# Designing a nanobody against an Aquimarina dihydroorotase

The target is a protein from Aquimarina listed as dihydroorotase, possibly just one domain of it. The site spans strands, loops and helical residues, including the end of the chain.

Target sequence: MKKILIFALLSFFIAKGHGNTSNAQDPIEVGDILVIGKPSAQQYQHIHFPKTNFIIKKGGIPNYKSLIGERVIVTEVAQDKEGNRKITLKREDGRKFFNSISRVKINLEKALENKEVVLVR

The binder is a 122-residue nanobody, numbered sequentially along its chain rather than by an antibody scheme.

Starting sequence: QVQLVESGGGSAQPGGSLRLSCAVSGSTSNLLEAGWFRQAPGKQRELVARINLITGSTNYADSVKGRFTISRDNGWNTVYLQSNSLKPEDSAVYYCNVLKLPPGIPIADEYWGQGTQVTVSS

The predicted pose of the binder on its target:
């Protein structure tokens, strides 16, 4: 819905906001799409995926790097006391992460900074 | 910067097959995903199939599972949709799309083709 009707306008607004302030937050709302990037260390540091034991107990496969390039949808946006945005994500295709849980939380600013998630423009 | 050209559309009988192609040219480094979407008159555009260009993983809409197959060639220059067991409800304009991550920023760009018509007689 939002993507189809405003591609040109969204590109204009994103480029304008991106260039002008070091402290500006990118516009993130429920329904927005992100893509999972590479982990910034041996494991993801800013996406709070469940631990391997939990995934296995749920009958899932802890193949964390299989998510690189996969789309996710923002389901909740919250802000902590320090102003960091805590975002809840689900998979766009409706499947569970690792066949184990439907939602994960991220520290949005650090995940973007370290390219563990990327925005879709 | 990235150009997409669909081909292979046309008319088919129920139960027939078509192979759609999407030629991807221009600045083709750092592609994350490719996909096929379709839009019938009076309906919203819907996902048909997606392929993760990093892992090779595929995803299909329920309405096409077992009938359609998304694939890619070497070098990621062409993305295909093999469309078998076609039904009248598969009639639509089919669009290919790619997602590209430019270096240096965590923002991916989405690029779309102009579409190719598929018509399955009723």
């Amino acid at each position: 819905m939002k993507k189809i009707l405003i591609f040109a306008l969204l590109s204009f607004f994103i480029a304008k906001g991106h260039g002008n302030t070091s402290n500006a937050q990118d516009p993130i709302e429920v329904g927005d799409i992100l893509v999972i990037g590479k982990p910034s260390a041996q494991q993801y540091q800013h996406i709070h995926f469940p631990k391997t034991n939990f995934i296995i107990k749920k009958g899932g496969i802890p193949n964390y790097k299989s998510l690189i390039g996969e789309r996710v949808i923002v389901t909740e946006v919250a802000q902590d006391k320090e102003g960091n945005r805590k975002i809840t994500l689900k998979r766009e295709d409706g499947r569970k992460f690792f066949n184990s849980i439907s939602r994960v939380k991220i520290n949005l600013e650090k995940a973007l900074e370290n390219k563990e998630v990327v925005l879709v423009r | 910067q990235v150009q997409l050209v669909e081909s292979g559309g046309g008319s088919a009988q129920p139960g027939g097959s078509l192979r759609l192609s999407c030629a991807v040219s221009g600045s083709t480094s750092n592609l994350l995903e490719a996909g096929w979407f379709r839009q019938a008159p009076g309906k919203q555009r819907e996902l048909v199939a997606r392929i993760n260009l990093i892992t090779g993983s595929t995803n299909y809409a329920d309405s096409v599972k077992g009938r359609f197959t998304i694939s890619r060639d070497n070098g990621w220059n062409t993305v295909y949709l093999q469309s078998n067991s076609l039904k009248p409800e598969d009639s639509a304009v089919y669009y290919c799309n790619v997602l590209k991550l430019p270096p240096g920023i965590p923002i991916a760009d989405e690029y779309w083709g102009q579409g190719t018509q598929v018509t399955v007689s009723s």

Every structure here is predicted, and every outcome is inferred from those structures, not measured. Each candidate is compared with the baseline, the best design so far.

## The edges of the interface and the CDR3 loop

Binder Asn59 in CDR2 grazes target Asp93, while Asp109 in CDR3 forms a salt bridge with target Arg121. What follows from Asn59 to Ile plus Asp109 to Glu?

Result: A predicted gain, and both substitutions enter the baseline. Ile59 rests against Asp93, and Glu109 keeps the bridge while also lying along Arg121. Closer packing at either position could be responsible.

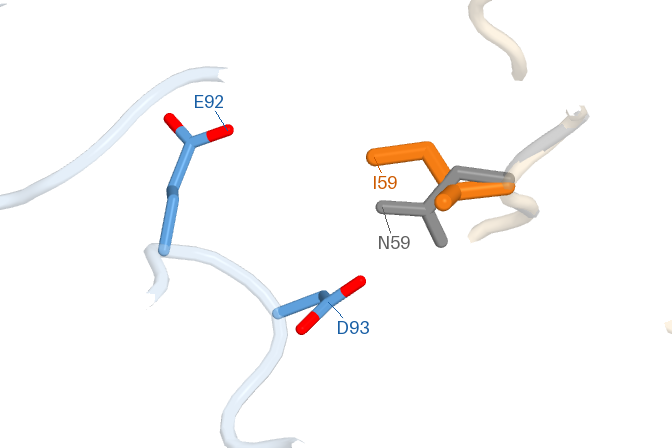
Asn59 to Ile beside target Glu92 and Asp93, with the old side chain gray, the new one orange and target residues blue. Throughout, dashed lines are the polar contacts of just the one model drawn; the text counts only contacts that most of the models share.

In CDR3, Pro103 brushes target Lys115; Pro106 contacts target Leu112 and Val118 and shares a backbone hydrogen bond with Leu119. How do Pro103 to Asp and Pro106 to Trp fare?

Result: The pair brings a predicted loss. Asp103 finds no steady partner. Trp106 keeps the backbone bond and meets Asn23, Leu112, Glu113 and Lys115, but the pose shifts and binder Glu110 leaves target Val120. Added bulk or lost proline rigidity may displace the loop.

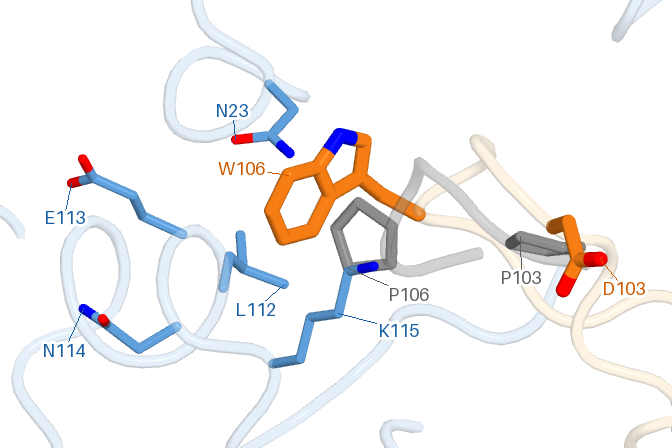
Pro106 to Trp and Pro103 to Asp, with target Asn23, Leu112, Glu113, Asn114 and Lys115.

## The stretch from target Ser66 to Arg71

Asn52 in CDR2 lies against target Gly69 and hydrogen-bonds to Glu70 and the backbone of Ile68. What does Asn52 to Ala do?

Result: It causes a large predicted loss. Ala52 retains only the Gly69 contact. The binder shifts and picks up contacts elsewhere, but CDR3 loses interactions with Val120, Arg121 and Arg71. The amide's hydrogen bonds probably position the whole nanobody.

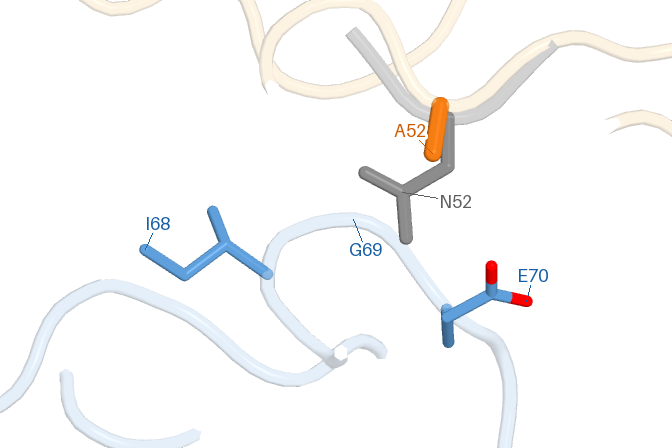
Asn52 to Ala, with target Ile68, Gly69 and Glu70.

Glu33 in CDR1 leans on target Arg71 and forms a salt bridge with it. What if the acid is shortened, Glu33 to Asp?

Result: This is a predicted gain, and Asp33 is carried forward. The bridge survives, and binder Asn97 and Leu99 now reach Arg71, although contacts with Gly69, Ser66 and Leu112 lapse. The shorter acid may let its neighbours approach the arginine in this setting.

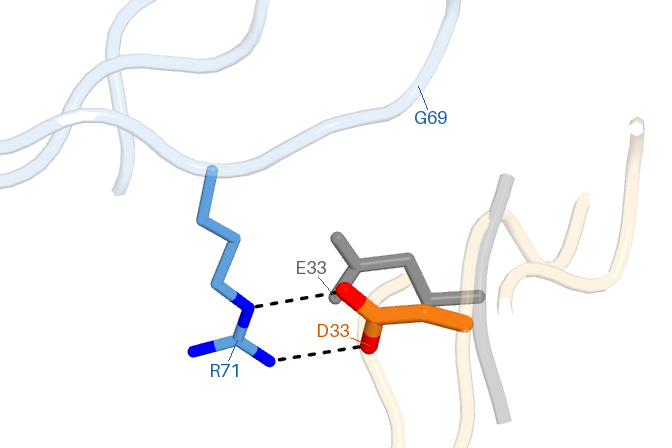
Glu33 to Asp, with target Gly69 and Arg71.

Arg50 in CDR2 bridges to target Glu92 and lies against Arg71 despite their like charges; Leu99 in CDR3 touches Arg71 and Val120. What comes of Arg50 to Tyr with Leu99 to Ile?

Result: A large predicted loss follows, with no reliable placement of the binder. Tyrosine cannot form the salt bridge, and isoleucine branches closer to the backbone than leucine. Either might spoil the fit.

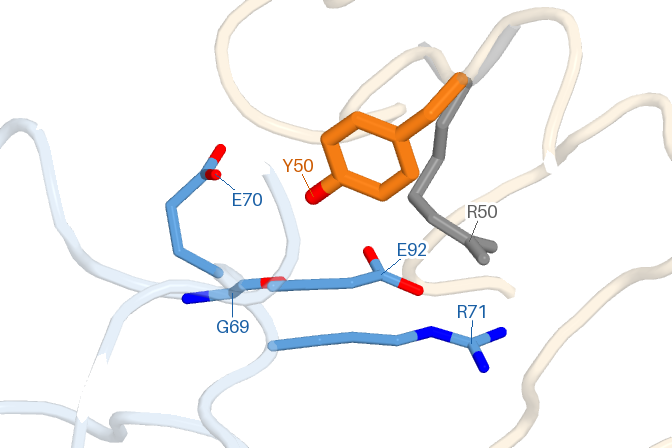
Arg50 to Tyr, overlaid on the earlier pose with target Gly69, Glu70, Arg71 and Glu92.

Thr55 in CDR2 only skims target Ser66 and Ile68. How does Thr55 to Arg compare?

Result: The candidate shows a predicted loss. Arg55 merely grazes those residues and Lys65. The pose shifts, bringing binder Leu47 onto Glu92 but pulling Asn52 and Ile54 off Ile68. A long, positive side chain may sit poorly near Lys65.

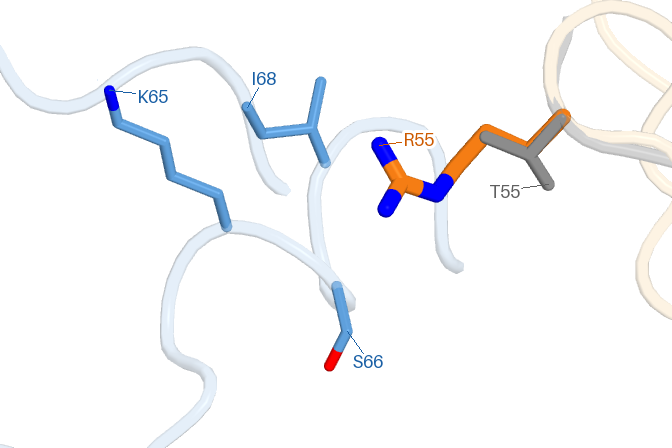
Thr55 to Arg, with target Lys65, Ser66 and Ile68.

Binder Asp33 pairs with target Arg71, and Leu99 rests on Arg71 and Val120. What happens with Asp33 to Ser and Leu99 to Gln?

Result: The predicted loss is large, and no convincing pose emerges. One substitution removes a countercharge for Arg71, and the other puts a polar amide at a hydrophobic contact. Their effects cannot be separated.

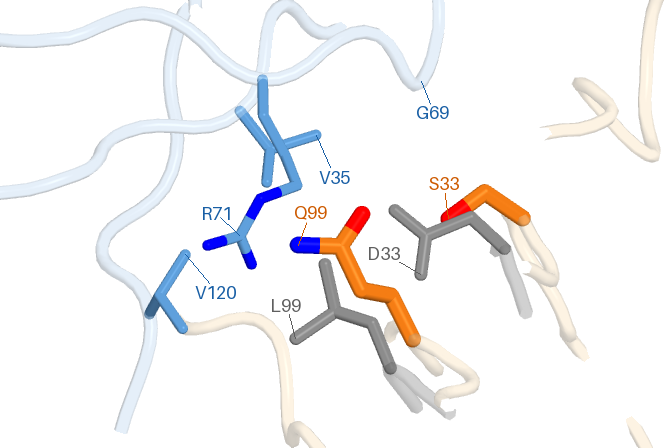
Leu99 to Gln and Asp33 to Ser, with target Val35, Gly69, Arg71 and Val120.

## CDR3 and its neighbours across the site

Ile105 in CDR3 has no lasting contact with the target. What is the effect of Ile105 to Thr?

Result: Thr105 gives a predicted gain and joins the baseline. It has no steady partner either. Binder Asn52 regains Gly69, while Asn97 and Leu99 leave Arg71. These contacts do not explain the outcome, though a polar residue may suit an exposed loop position.

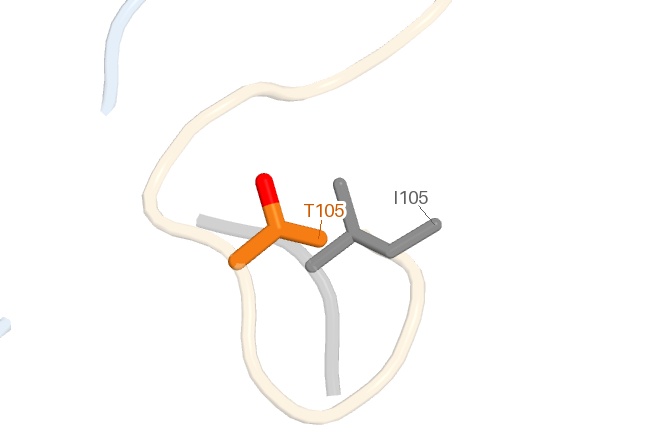
Ile105 to Thr, with no target residue close enough to draw.

Binder Asp33 bridges to target Arg71, and Pro103 now has no consistent partner. Where do Asp33 to Glu and Pro103 to Ser lead?

Result: They lead to a predicted loss. Glu33 keeps the bridge and leans on Arg71, while Ser103 stays unengaged. Binder Pro106 recovers Leu112, but Leu32 loses target Val35. That lost contact or a looser CDR3 could contribute.

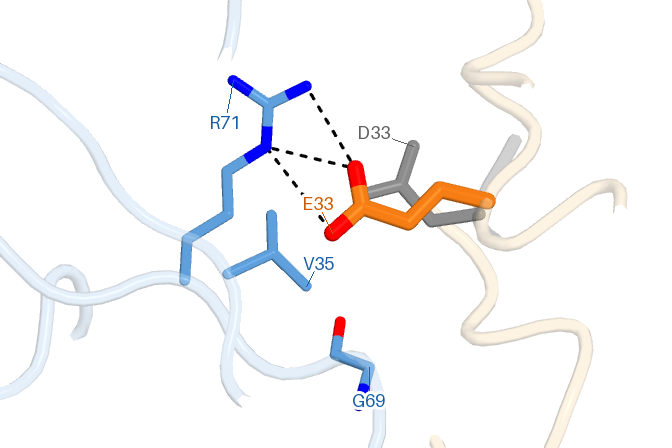
Asp33 to Glu, with target Val35, Gly69 and Arg71.

Leu32 in CDR1 sits against target Val35, and Asn52 engages Ile68, Gly69 and Glu70. What about Leu32 to Met together with Asn52 to Trp?

Result: Here the predicted loss is large, and the binder's position becomes uncertain. Tryptophan is unlikely to reproduce the amide's hydrogen bonds, consistent with the alanine candidate, but Met32 may share the blame.

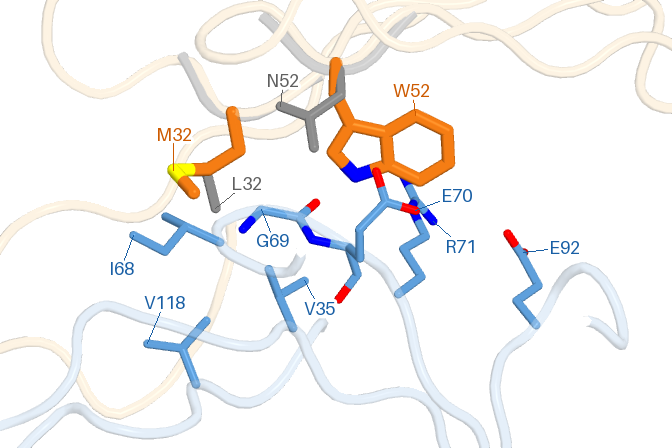
Asn52 to Trp and Leu32 to Met, overlaid on the earlier pose with target Val35, Ile68, Gly69, Glu70, Arg71, Glu92 and Val118.

Binder Leu99 now contacts just target Val120. How does Leu99 to Phe do on its own?

Result: This single substitution produces a large predicted loss, leaving no trustworthy pose. Both side chains are hydrophobic, so size and shape probably matter: the space may fit leucine but not a rigid ring.

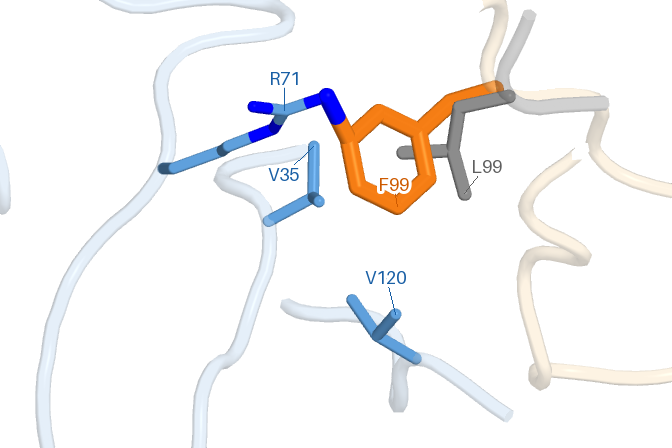
Leu99 to Phe, with target Val35, Arg71 and Val120.

Binder Thr55 now rests on target Ser66, and Pro106 holds only its backbone bond to Leu119. What do Thr55 to Ile and Pro106 to His bring?

Result: Together they bring a predicted gain, and both are kept. Ile55 stays on Ser66. His106 preserves the backbone bond, hydrogen-bonds to Asp26 and nestles against Asp26, Leu112 and Leu119; binder Ser57 also bonds to Glu70. Histidine may offer a polar partner without tryptophan's bulk, though neither substitution is tested alone.

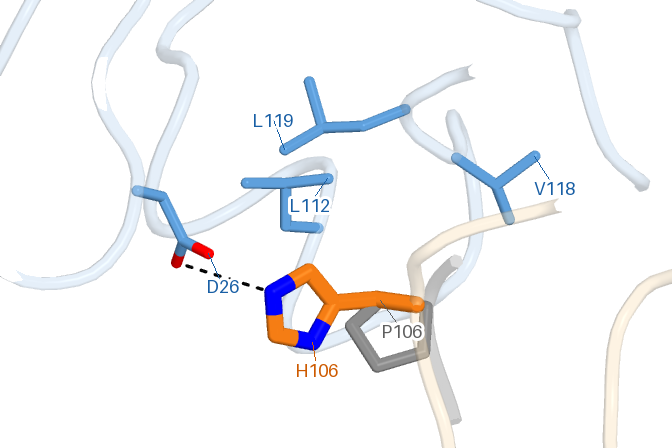
Pro106 to His, with target Asp26, Leu112, Val118 and Leu119.

## The charges around target Arg71 and Glu92

Binder Arg50 still lies beside target Arg71 and pairs with Glu92, while Leu99 touches Val120. What changes with Arg50 to Gln and Leu99 to Asn?

Result: A large predicted loss comes with a different pose. Gln50 has no stable contact, and Asn99 just brushes Lys65. Neutral amides apparently cannot stand in for this combination of salt bridge and hydrophobic packing.

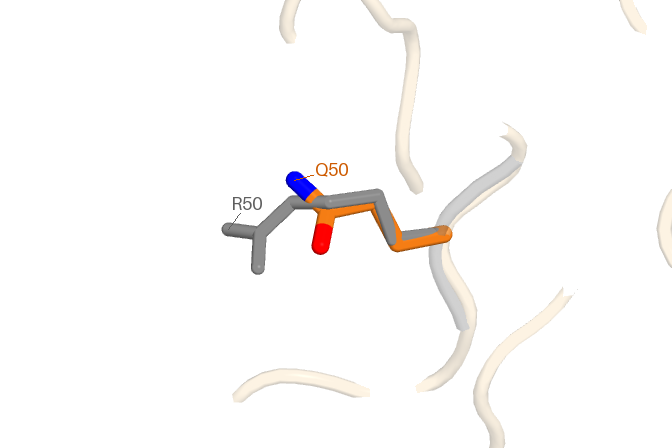
Arg50 to Gln, with no target residue close enough to draw.

Binder Asp33 remains paired with target Arg71. What does Asp33 to Glu do alone in the present baseline?

Result: The prediction is essentially unchanged, so Asp33 stays. Glu33 bridges to Arg71 and leans on it; binder Asn52 adds a bond to the Gly69 backbone, while Leu32 loses Val35. Either acid seems workable, and aspartate's earlier advantage may depend on its surroundings.

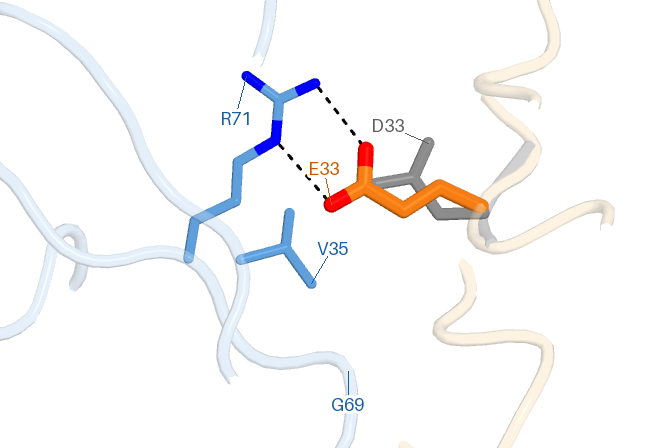
Asp33 to Glu, shown with target Val35, Gly69 and Arg71.

Binder Arg50 bridges to target Glu92, and Glu110 in CDR3 to target Arg71. How do Arg50 to Tyr and Glu110 to Trp turn out?

Result: The outcome is a large predicted loss, with no dependable pose. Aromatic rings replace both charges, so missing salt bridges, crowding or both may be the cause.

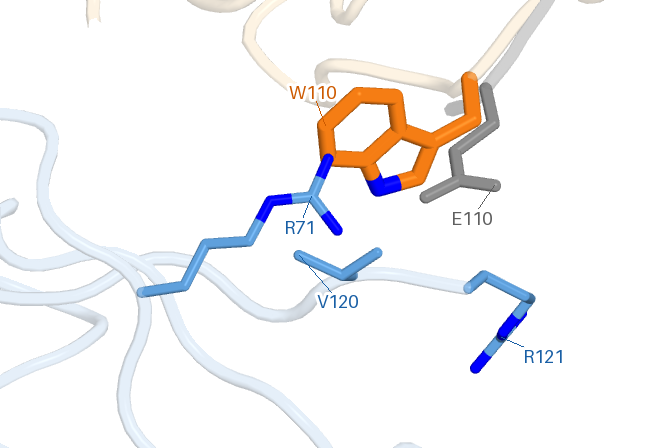
Glu110 to Trp, overlaid on the earlier pose with target Arg71, Val120 and Arg121.

## The whole interface

The best design carries Glu33 to Asp, Thr55 to Ile, Asn59 to Ile, Ile105 to Thr, Pro106 to His and Asp109 to Glu. It shows a large predicted gain over the start and a confidently modelled interface, although Ile59 and Glu109 no longer make steady contacts.

Final sequence: QVQLVESGGGSAQPGGSLRLSCAVSGSTSNLLDAGWFRQAPGKQRELVARINLIIGSTIYADSVKGRFTISRDNGWNTVYLQSNSLKPEDSAVYYCNVLKLPPGTHIAEEYWGQGTQVTVSS

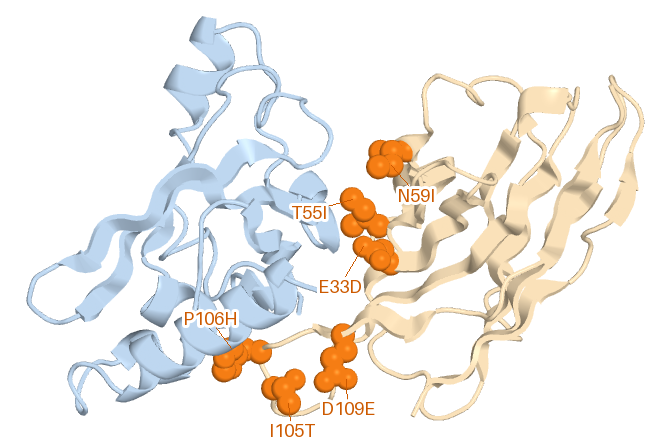
The final complex, with the target pale blue, the binder pale orange and side chains that differ from the start as orange spheres.

The predictions favor Asn52, hydrogen-bonding to target Ile68 and Glu70, and Leu99 against target Val120; each suffers a large predicted loss when replaced alone. They also favor acids at binder positions 33 and 110 facing Arg71, and Arg50 facing Glu92, although these charges are removed only in paired substitutions.

Along the target's final residues, binder positions 106 and 108 supply backbone hydrogen bonds, while Leu101 and Ile107 add hydrophobic packing. Leu32 and Ile54 cover target Val35 and Ile68. At the margins, the predictions favor Thr105 and the combination of His106 near Asp26 with Ile55 on Ser66.

They argue against shrinking Asn52, placing a ring at 99 or arginine at 55, and, less directly, against replacing Pro103, putting tryptophan at 52 or 106, or neutralizing the charges around Arg71.